# Designing a minibinder against a cyanobacterial glycosyltransferase

The target is a glycosyltransferase from Cyanophyceae, or possibly one domain of it.

Target sequence: MKILVASHTYIVDLNCEKFEALAKLEPNIEVTIIVPKKWKPGGVQNKIVETKPRQEGNFRVVPISNFSQNNQGLLTFGSDIIKLLNNFRPQIIQVEQGVKSFAYAQLITLNKLLNLQAKNVFLPGGIFPINLNFLFLI

Starting binder: MSLKEFIETFRNAVQEFLGTFLEDFDPEEFRQGFINFIEVFFDFLFILFGDDFEDFIESYKKEFKEFFASKGKMTPEELLEKMDEFFDDMLKN

Predicted structure:
Amino acid sequence: MKILVASHTYIVDLNCEKFEALAKLEPNIEVTIIVPKKWKPGGVQNKIVETKPRQEGNFRVVPISNFSQNNQGLLTFGSDIIKLLNNFRPQIIQVEQGVKSFAYAQLITLNKLLNLQAKNVFLPGGIFPINLNFLFLI
Amino acid sequence: MSLKEFIETFRNAVQEFLGTFLEDFDPEEFRQGFINFIEVFFDFLFILFGDDFEDFIESYKKEFKEFFASKGKMTPEELLEKMDEFFDDMLKN
């Protein structure tokens, strides 16, 4: 099973731990997390974070070039996302943004245009991990 | 999928999702994000159809840039209406 996860929050390694744990428990689940390549997180460290790609077996984080470095609603992934989606072809696309975002509009559109037939999962309010029992029921 | 089917699918998906965003954004931030979002769409067209349609796609990308660069402030609703007119013209040709 191939799961694509999209959110700016996964530039923080700690936030990835739930998907890393899922991938370790379930070798047949492949997790690809896409994040903006350059992002300015809030808080006291007012700096742009450049995320580097990383992979461990069936888990990876893939930075994609992006527009907007600080507005999650306007976050738009560059055209490199097409090659990634065509090669990976996920069964589940999980977008962890507010209800209204350009990145969600991109992924819903590309799901149709590339004929991925993926299940779109929208999780409002940030970190809401996929339950292992839910994945096994699908 | 043909070029015309791609444009129609994109337009319909955009109207379905973005038509409900208008009150949630500062108009100028939306305008800048929207212009970039459509420019990325032209990049998708070049990747998928550029071998056969390069001049067609470049011509419309140029017209899009010139139109939106020459305009003052537009509301999100006006941007979506102009996008719709723009894609109608593309689909005729």
């Amino acid at each position: 099973m191939k799961i694509l996860v999209a959110s700016h929050t996964y530039i923080v390694d700690l936030n990835c731990e739930k998907f890393e744990a899922l991938a370790k428990l379930e070798p047949n689940i492949e997790v690809t997390i896409i994040v903006p390549k350059k992002w300015k997180p809030g808080g006291v460290q007012n700096k742009i974070v450049e995320t580097k790609p990383r992979q461990e077996g069936n888990f990876r984080v893939v930075p994609i070039s992006n527009f907007s470095q600080n507005n999650q609603g306007l976050l738009t992934f560059g055209s490199d996302i097409i090659k990634l989606l065509n090669n990976f072809r996920p069964q589940i696309i999980q977008v962890e943004q507010g209800v209204k975002s350009f990145a969600y509009a991109q992924l819903i559109t590309l799901n149709k245009l590339l004929n991925l037939q993926a299940k779109n999962v929208f999780l409002p309010g940030g970190i809401f991990p996929i339950n292992l029992n839910f994945l096994f029921l699908i | 999928m043909s070029l015309k089917e791609f444009i129609e699918t994109f337009r319909n998906a955009v109207q379905e999702f973005l038509g409900t965003f208008l009150e949630d954004f500062d108009p100028e931030e939306f305008r800048q994000g929207f212009i970039n979002f459509i420019e990325v769409f032209f990049d998708f067209l070049f990747i998928l159809f550029g071998d056969d349609f390069e001049d067609f796609i470049e011509s419309y990308k140029k017209e899009f840039k010139e139109f939106f660069a020459s305009k003052g402030k537009m509301t999100p609703e006006e941007l979506l209406e102009k996008m719709d007119e723009f894609f109608d013209d593309m689909l005729k040709n």

Nothing here has been measured: all structures and effects on binding are computed predictions.

## Around target F102 and L74

The first trial is F34Q, in the binder's second helix. As long as it is included, the binder is predicted to track the starting design closely. Both phenylalanine and glutamine only graze target F102, so the ring seems to add little there. The start remains the baseline, the best design so far, which only an improvement replaces.

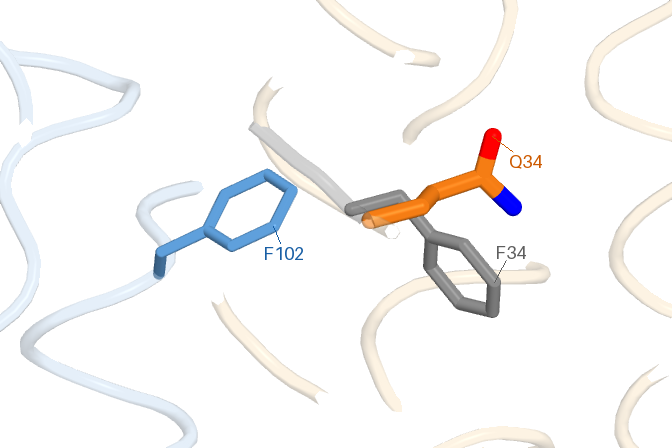
F34Q beside target F102, with the old side chain gray, the new one orange and target residues blue. Dashes in these pictures mark polar contacts in a single prediction; the discussion ignores those that don't recur across predictions.

Once F25S is introduced in the loop between the binder's first two helices, the modelled interaction persists essentially unaltered. The ring lies against target G73 and L74, whereas serine hardly reaches L74. Binder F21 picks up the contact with target G73, which may compensate.

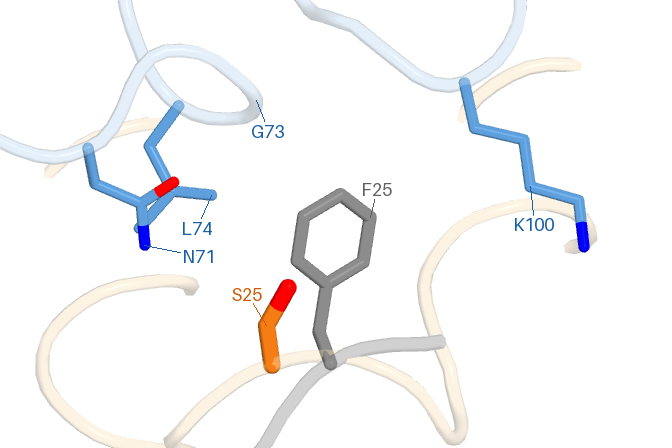
F25S with target N71, G73, L74 and K100.

The pair L18I/D43E is annotated as neutral for predicted affinity. In the first helix, isoleucine meets target F102 as leucine does. In the second, the longer glutamate settles against target S79, which aspartate only brushes. Both substitutions conserve the side chain's chemistry.

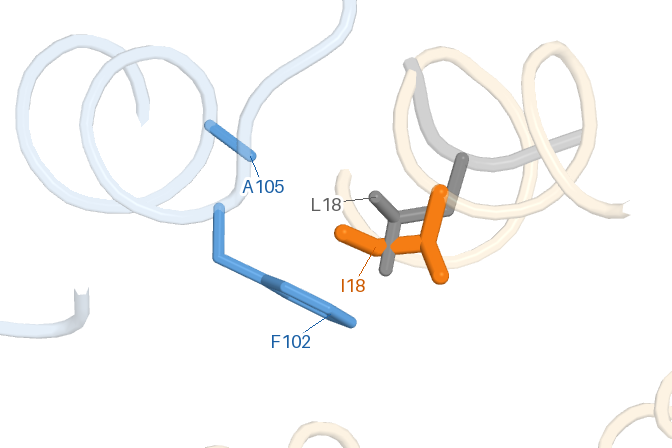
L18I with target F102 and A105.

Here is the call for M1E/F37N: predicted binding is sharply down. In the baseline, the binder's N-terminal M1 rests on target L113, and F37, in the second helix, on target F102, A105 and Q106. The variant cannot be placed reliably, so its contacts are unknown. Making two hydrophobic contact residues polar is a plausible cause, but their shares cannot be separated.

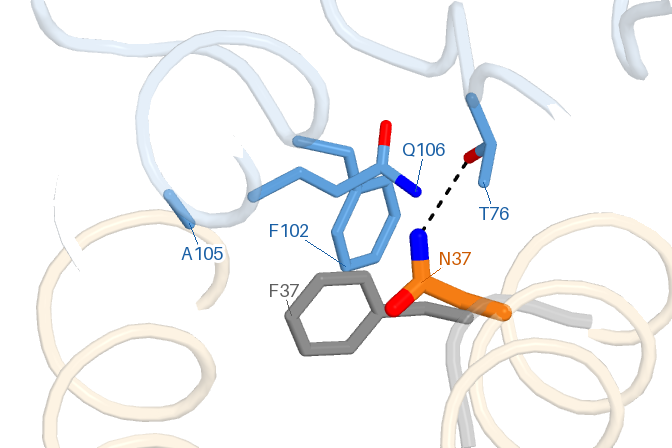
F37N with target T76, F102, A105 and Q106.

## The binder's connecting loop and N-terminus

With F10L/F21M included, the binder is expected to outbind the baseline by a wide margin. In the first helix, F10 skims target T109, and leucine has no stable target contact. In the loop, M21 keeps the ring's contacts with target K100 and S101 and adds F102, perhaps because a flexible chain fits there more easily. Binder F25 also gains target F102, and binder F41 gains target T109 and L113. Neither substitution is tested alone, and both enter the baseline.

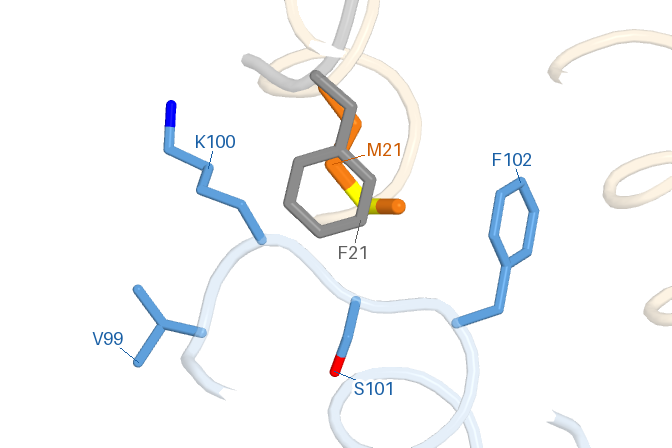
F21M with target V99, K100, S101 and F102.

Once F25L is introduced, the predicted interaction weakens. The loop phenylalanine now covers target G73, L74 and F102, while the smaller leucine only brushes the last two. Since serine was tolerated earlier, the ring's value may depend on its surroundings: binder F21 is no longer there to fill in.

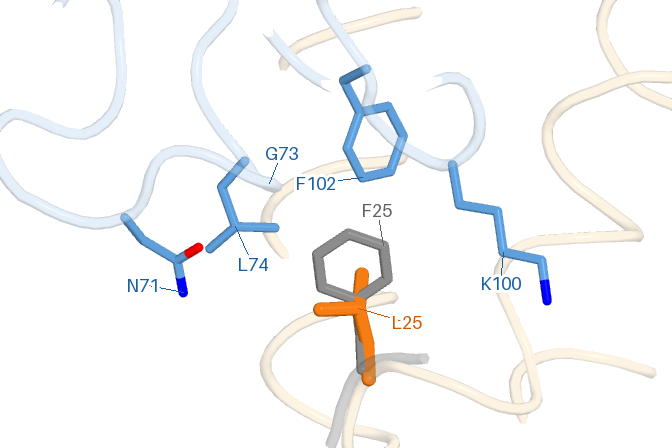
F25L with target N71, G73, L74, K100 and F102.

For M1Y/D24E, the computed annotation is strongly affinity-reducing. Tyrosine still lies on target L113, and glutamate keeps both the packing and the salt bridge with target K100. The contacts do not explain this loss.

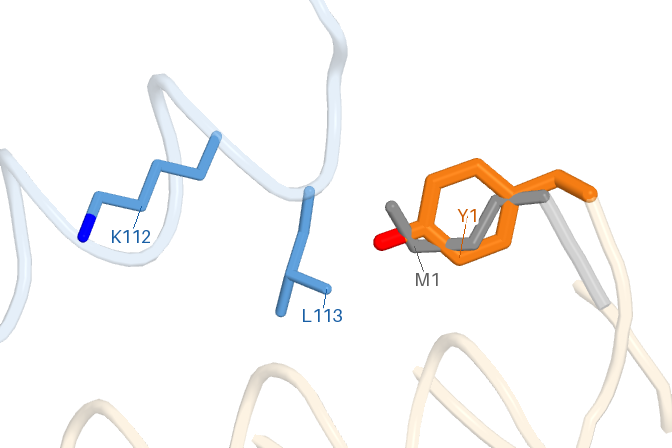
M1Y with target K112 and L113.

## The second helix against the target's loops

The call for E29L is that predicted binding is flat. Glutamate hydrogen-bonds to target N71 and leans on L74; leucine keeps only the latter contact. Binder F17 also loses target Y104. The hydrogen bond appears dispensable, or hydrophobic contact may offset its loss.

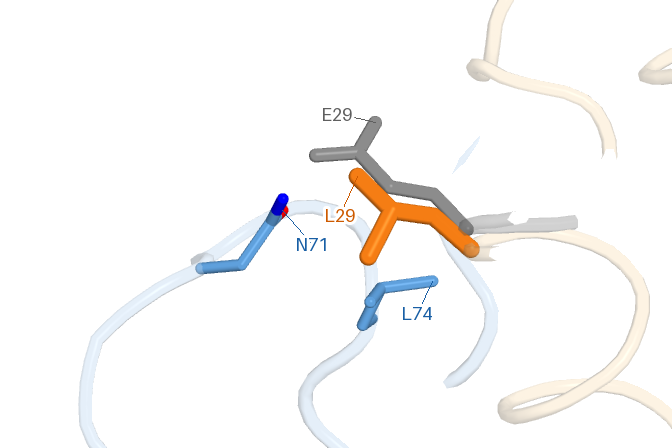
E29L with target N71 and L74.

As long as G33A is included, the binder is predicted to outbind the baseline. Glycine scarcely reaches target F67, L74 and F102, but alanine nestles against all three. Its methyl group probably fills a small hydrophobic gap, and alanine also favors helices. Binder V40 gains target S79 and I82, while packing is lost between binder D24 and target K100, and between binder F25 and target F102. G33A is carried forward.

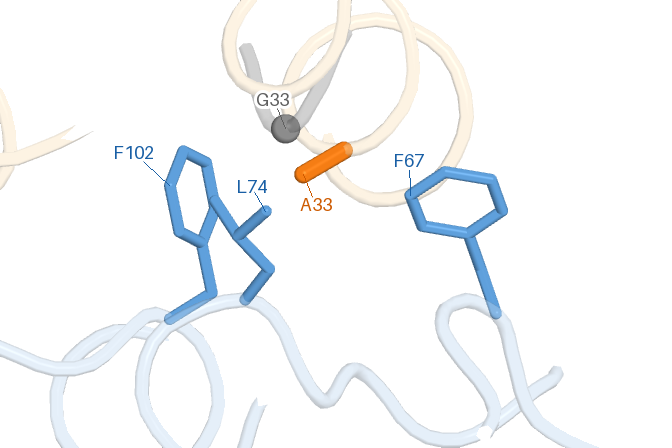
G33A with target F67, L74 and F102.

## Along the target from K100 to L113

Once M21S/F41N is introduced, the modelled interaction weakens greatly. Serine gives up methionine's hold on target K100, S101 and F102. In the second helix, F41 covers target T109, L110 and L113, whereas asparagine instead meets Q106 and hydrogen-bonds to it. The binder shifts, and its F6 and T9 leave target L113. The new contacts apparently cannot replace two hydrophobic anchors.

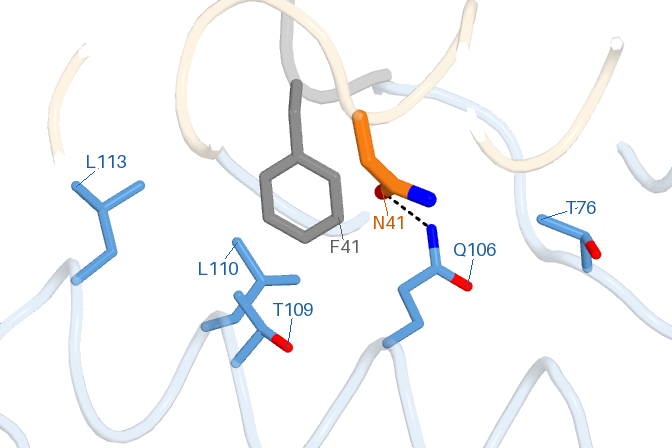
F41N with target T76, Q106, T109, L110 and L113.

M21R is annotated as reducing predicted affinity. Arginine retains contact with target K100 but loses S101 and F102, and the salt bridge from binder D24 to target K100 disappears. A positive charge likely sits poorly beside that lysine, where uncharged methionine is accommodated.

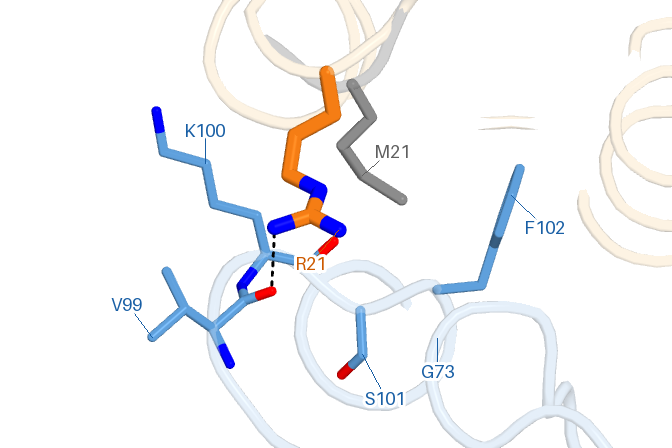
M21R with target G73, V99, K100, S101 and F102.

Here is the call for F17W/N36V: computed binding is up. In the first helix, tryptophan presents a larger ring to the same target residues, Y104, A105 and I108. In the second, valine keeps target F67 and exchanges a hydrogen bond to T76 for packing against it. Either could help by burying more nonpolar surface, and both join the baseline.

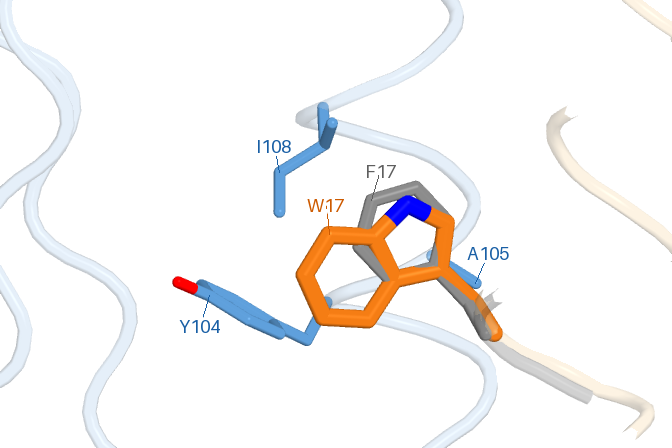
F17W with target Y104, A105 and I108.

With F34L included, the binder is expected to underperform the baseline. Both side chains only graze target F102. Elsewhere, binder I47 loses target I82 and binder F25 gains target N71. Glutamine was tolerated here in the starting design, so a simple need for a ring does not follow, and the local contacts leave the result unexplained.

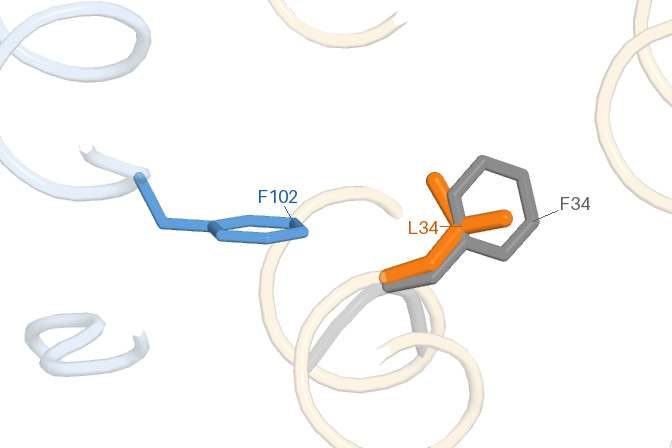
F34L beside target F102.

Once A13E/T20I is introduced in the first helix, the predicted interaction stays much the same. Glutamate keeps alanine's contact with target T109 and forms a salt bridge with target K112, which binder T9 stops touching. Isoleucine sits more fully against target K100 than threonine does. Exposed salt bridges often gain little over contact with water, which may apply here. Neither substitution is kept.

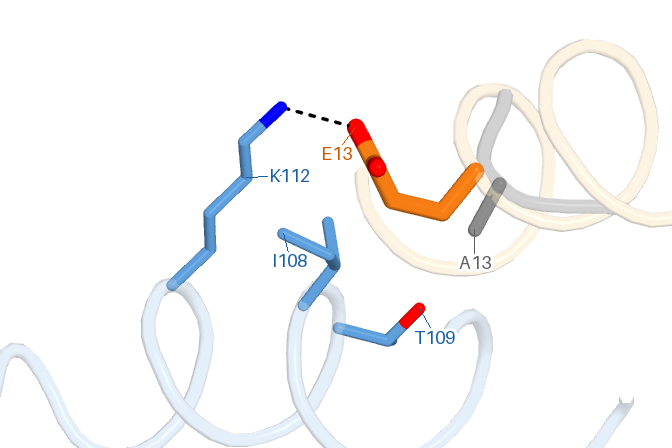
A13E with target I108, T109 and K112.

## Rim and center of the interface

The annotation for Q32K, in the second helix, is neutral for predicted affinity. Glutamine and lysine both lie against target F67, probably through the methylene groups they have in common.

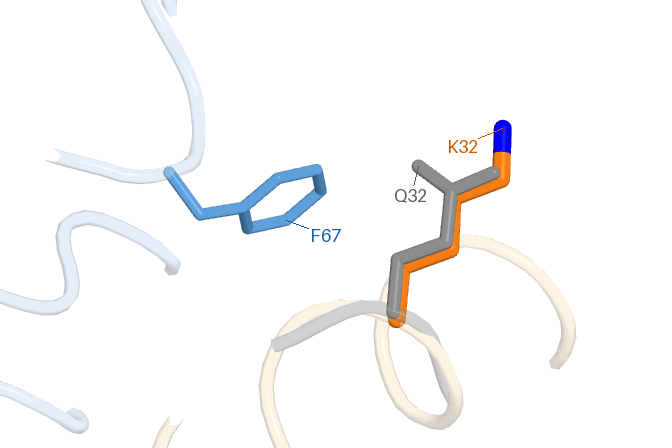
Q32K beside target F67.

The call for M1R/I47E is that predicted binding is down. Arginine stays on target L113 and adds a hydrogen bond to the backbone of target K112. In the second helix, glutamate largely loses isoleucine's contact with target I82. A charge is a poor partner for that hydrocarbon side chain, though either substitution could be responsible.

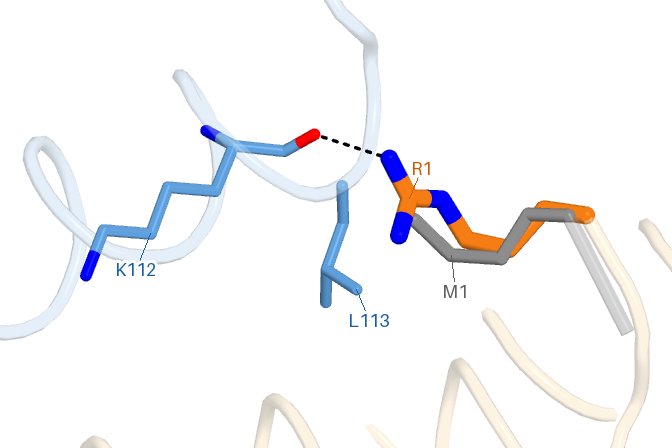
M1R with target K112 and L113.

As long as T20E/F37N is included, the binder is predicted to fall far short of the baseline. Binder position 20 only skims target K100 either way. N37 hydrogen-bonds to target T76 and still meets F102, but loses the ring's contacts with A105 and Q106. Binder W17 also loses target Y104 and I108, and binder L18 loses target F102. Both trials containing F37N fare very poorly, which suggests that the ring supports the core, although neither isolates it.

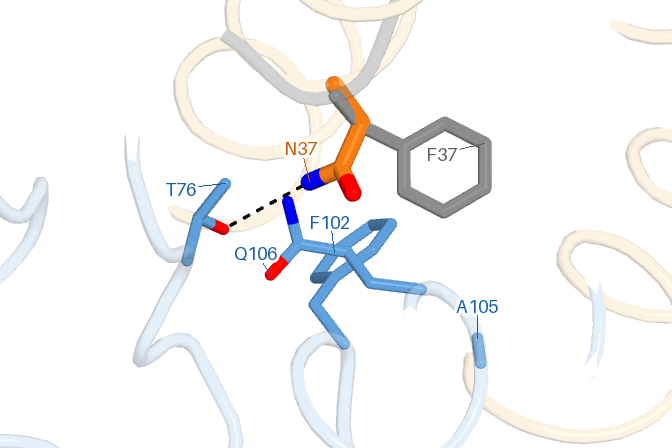
F37N, made together with T20E, with target T76, F102, A105 and Q106.

## The whole interface

The best design carries F10L/F17W/F21M/G33A/N36V. Its interface is modelled with confidence, and it is predicted to bind far better than the start.

Final binder: MSLKEFIETLRNAVQEWLGTMLEDFDPEEFRQAFIVFIEVFFDFLFILFGDDFEDFIESYKKEFKEFFASKGKMTPEELLEKMDEFFDDMLKN

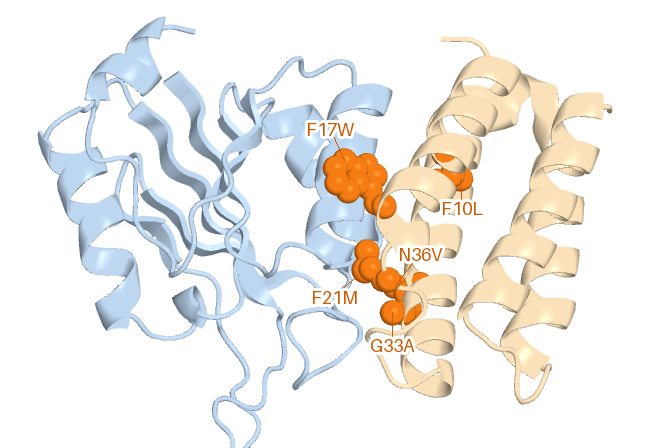
The final complex, with the target pale blue, the binder pale orange and side chains that differ from the start as orange spheres.

The predictions favor a broad hydrophobic face against the target's helical stretch from F102 to L114. Binder W17, F37, F41 and F44 supply large aromatic surfaces, and flexible, uncharged M21 reaches target K100, S101 and F102. Near target F67, the best design uses small nonpolar side chains, A33 and V36; of the retained substitutions, only G33A shows its benefit alone. Around this core, the binder keeps F25 on target G73 and L74, D24 paired with target K100, M1 on target L113 and I47 on target I82.

Binder positions 13, 18, 20, 29, 32 and 43 each tolerate a substitution without predicted gain. The predictions disfavor arginine at 21, leucine at 25 or 34, and the pairs M1Y/D24E and M1R/I47E. They weigh heavily against variants that trade the aromatic residue at 37 or 41 for asparagine, even when a new hydrogen bond forms.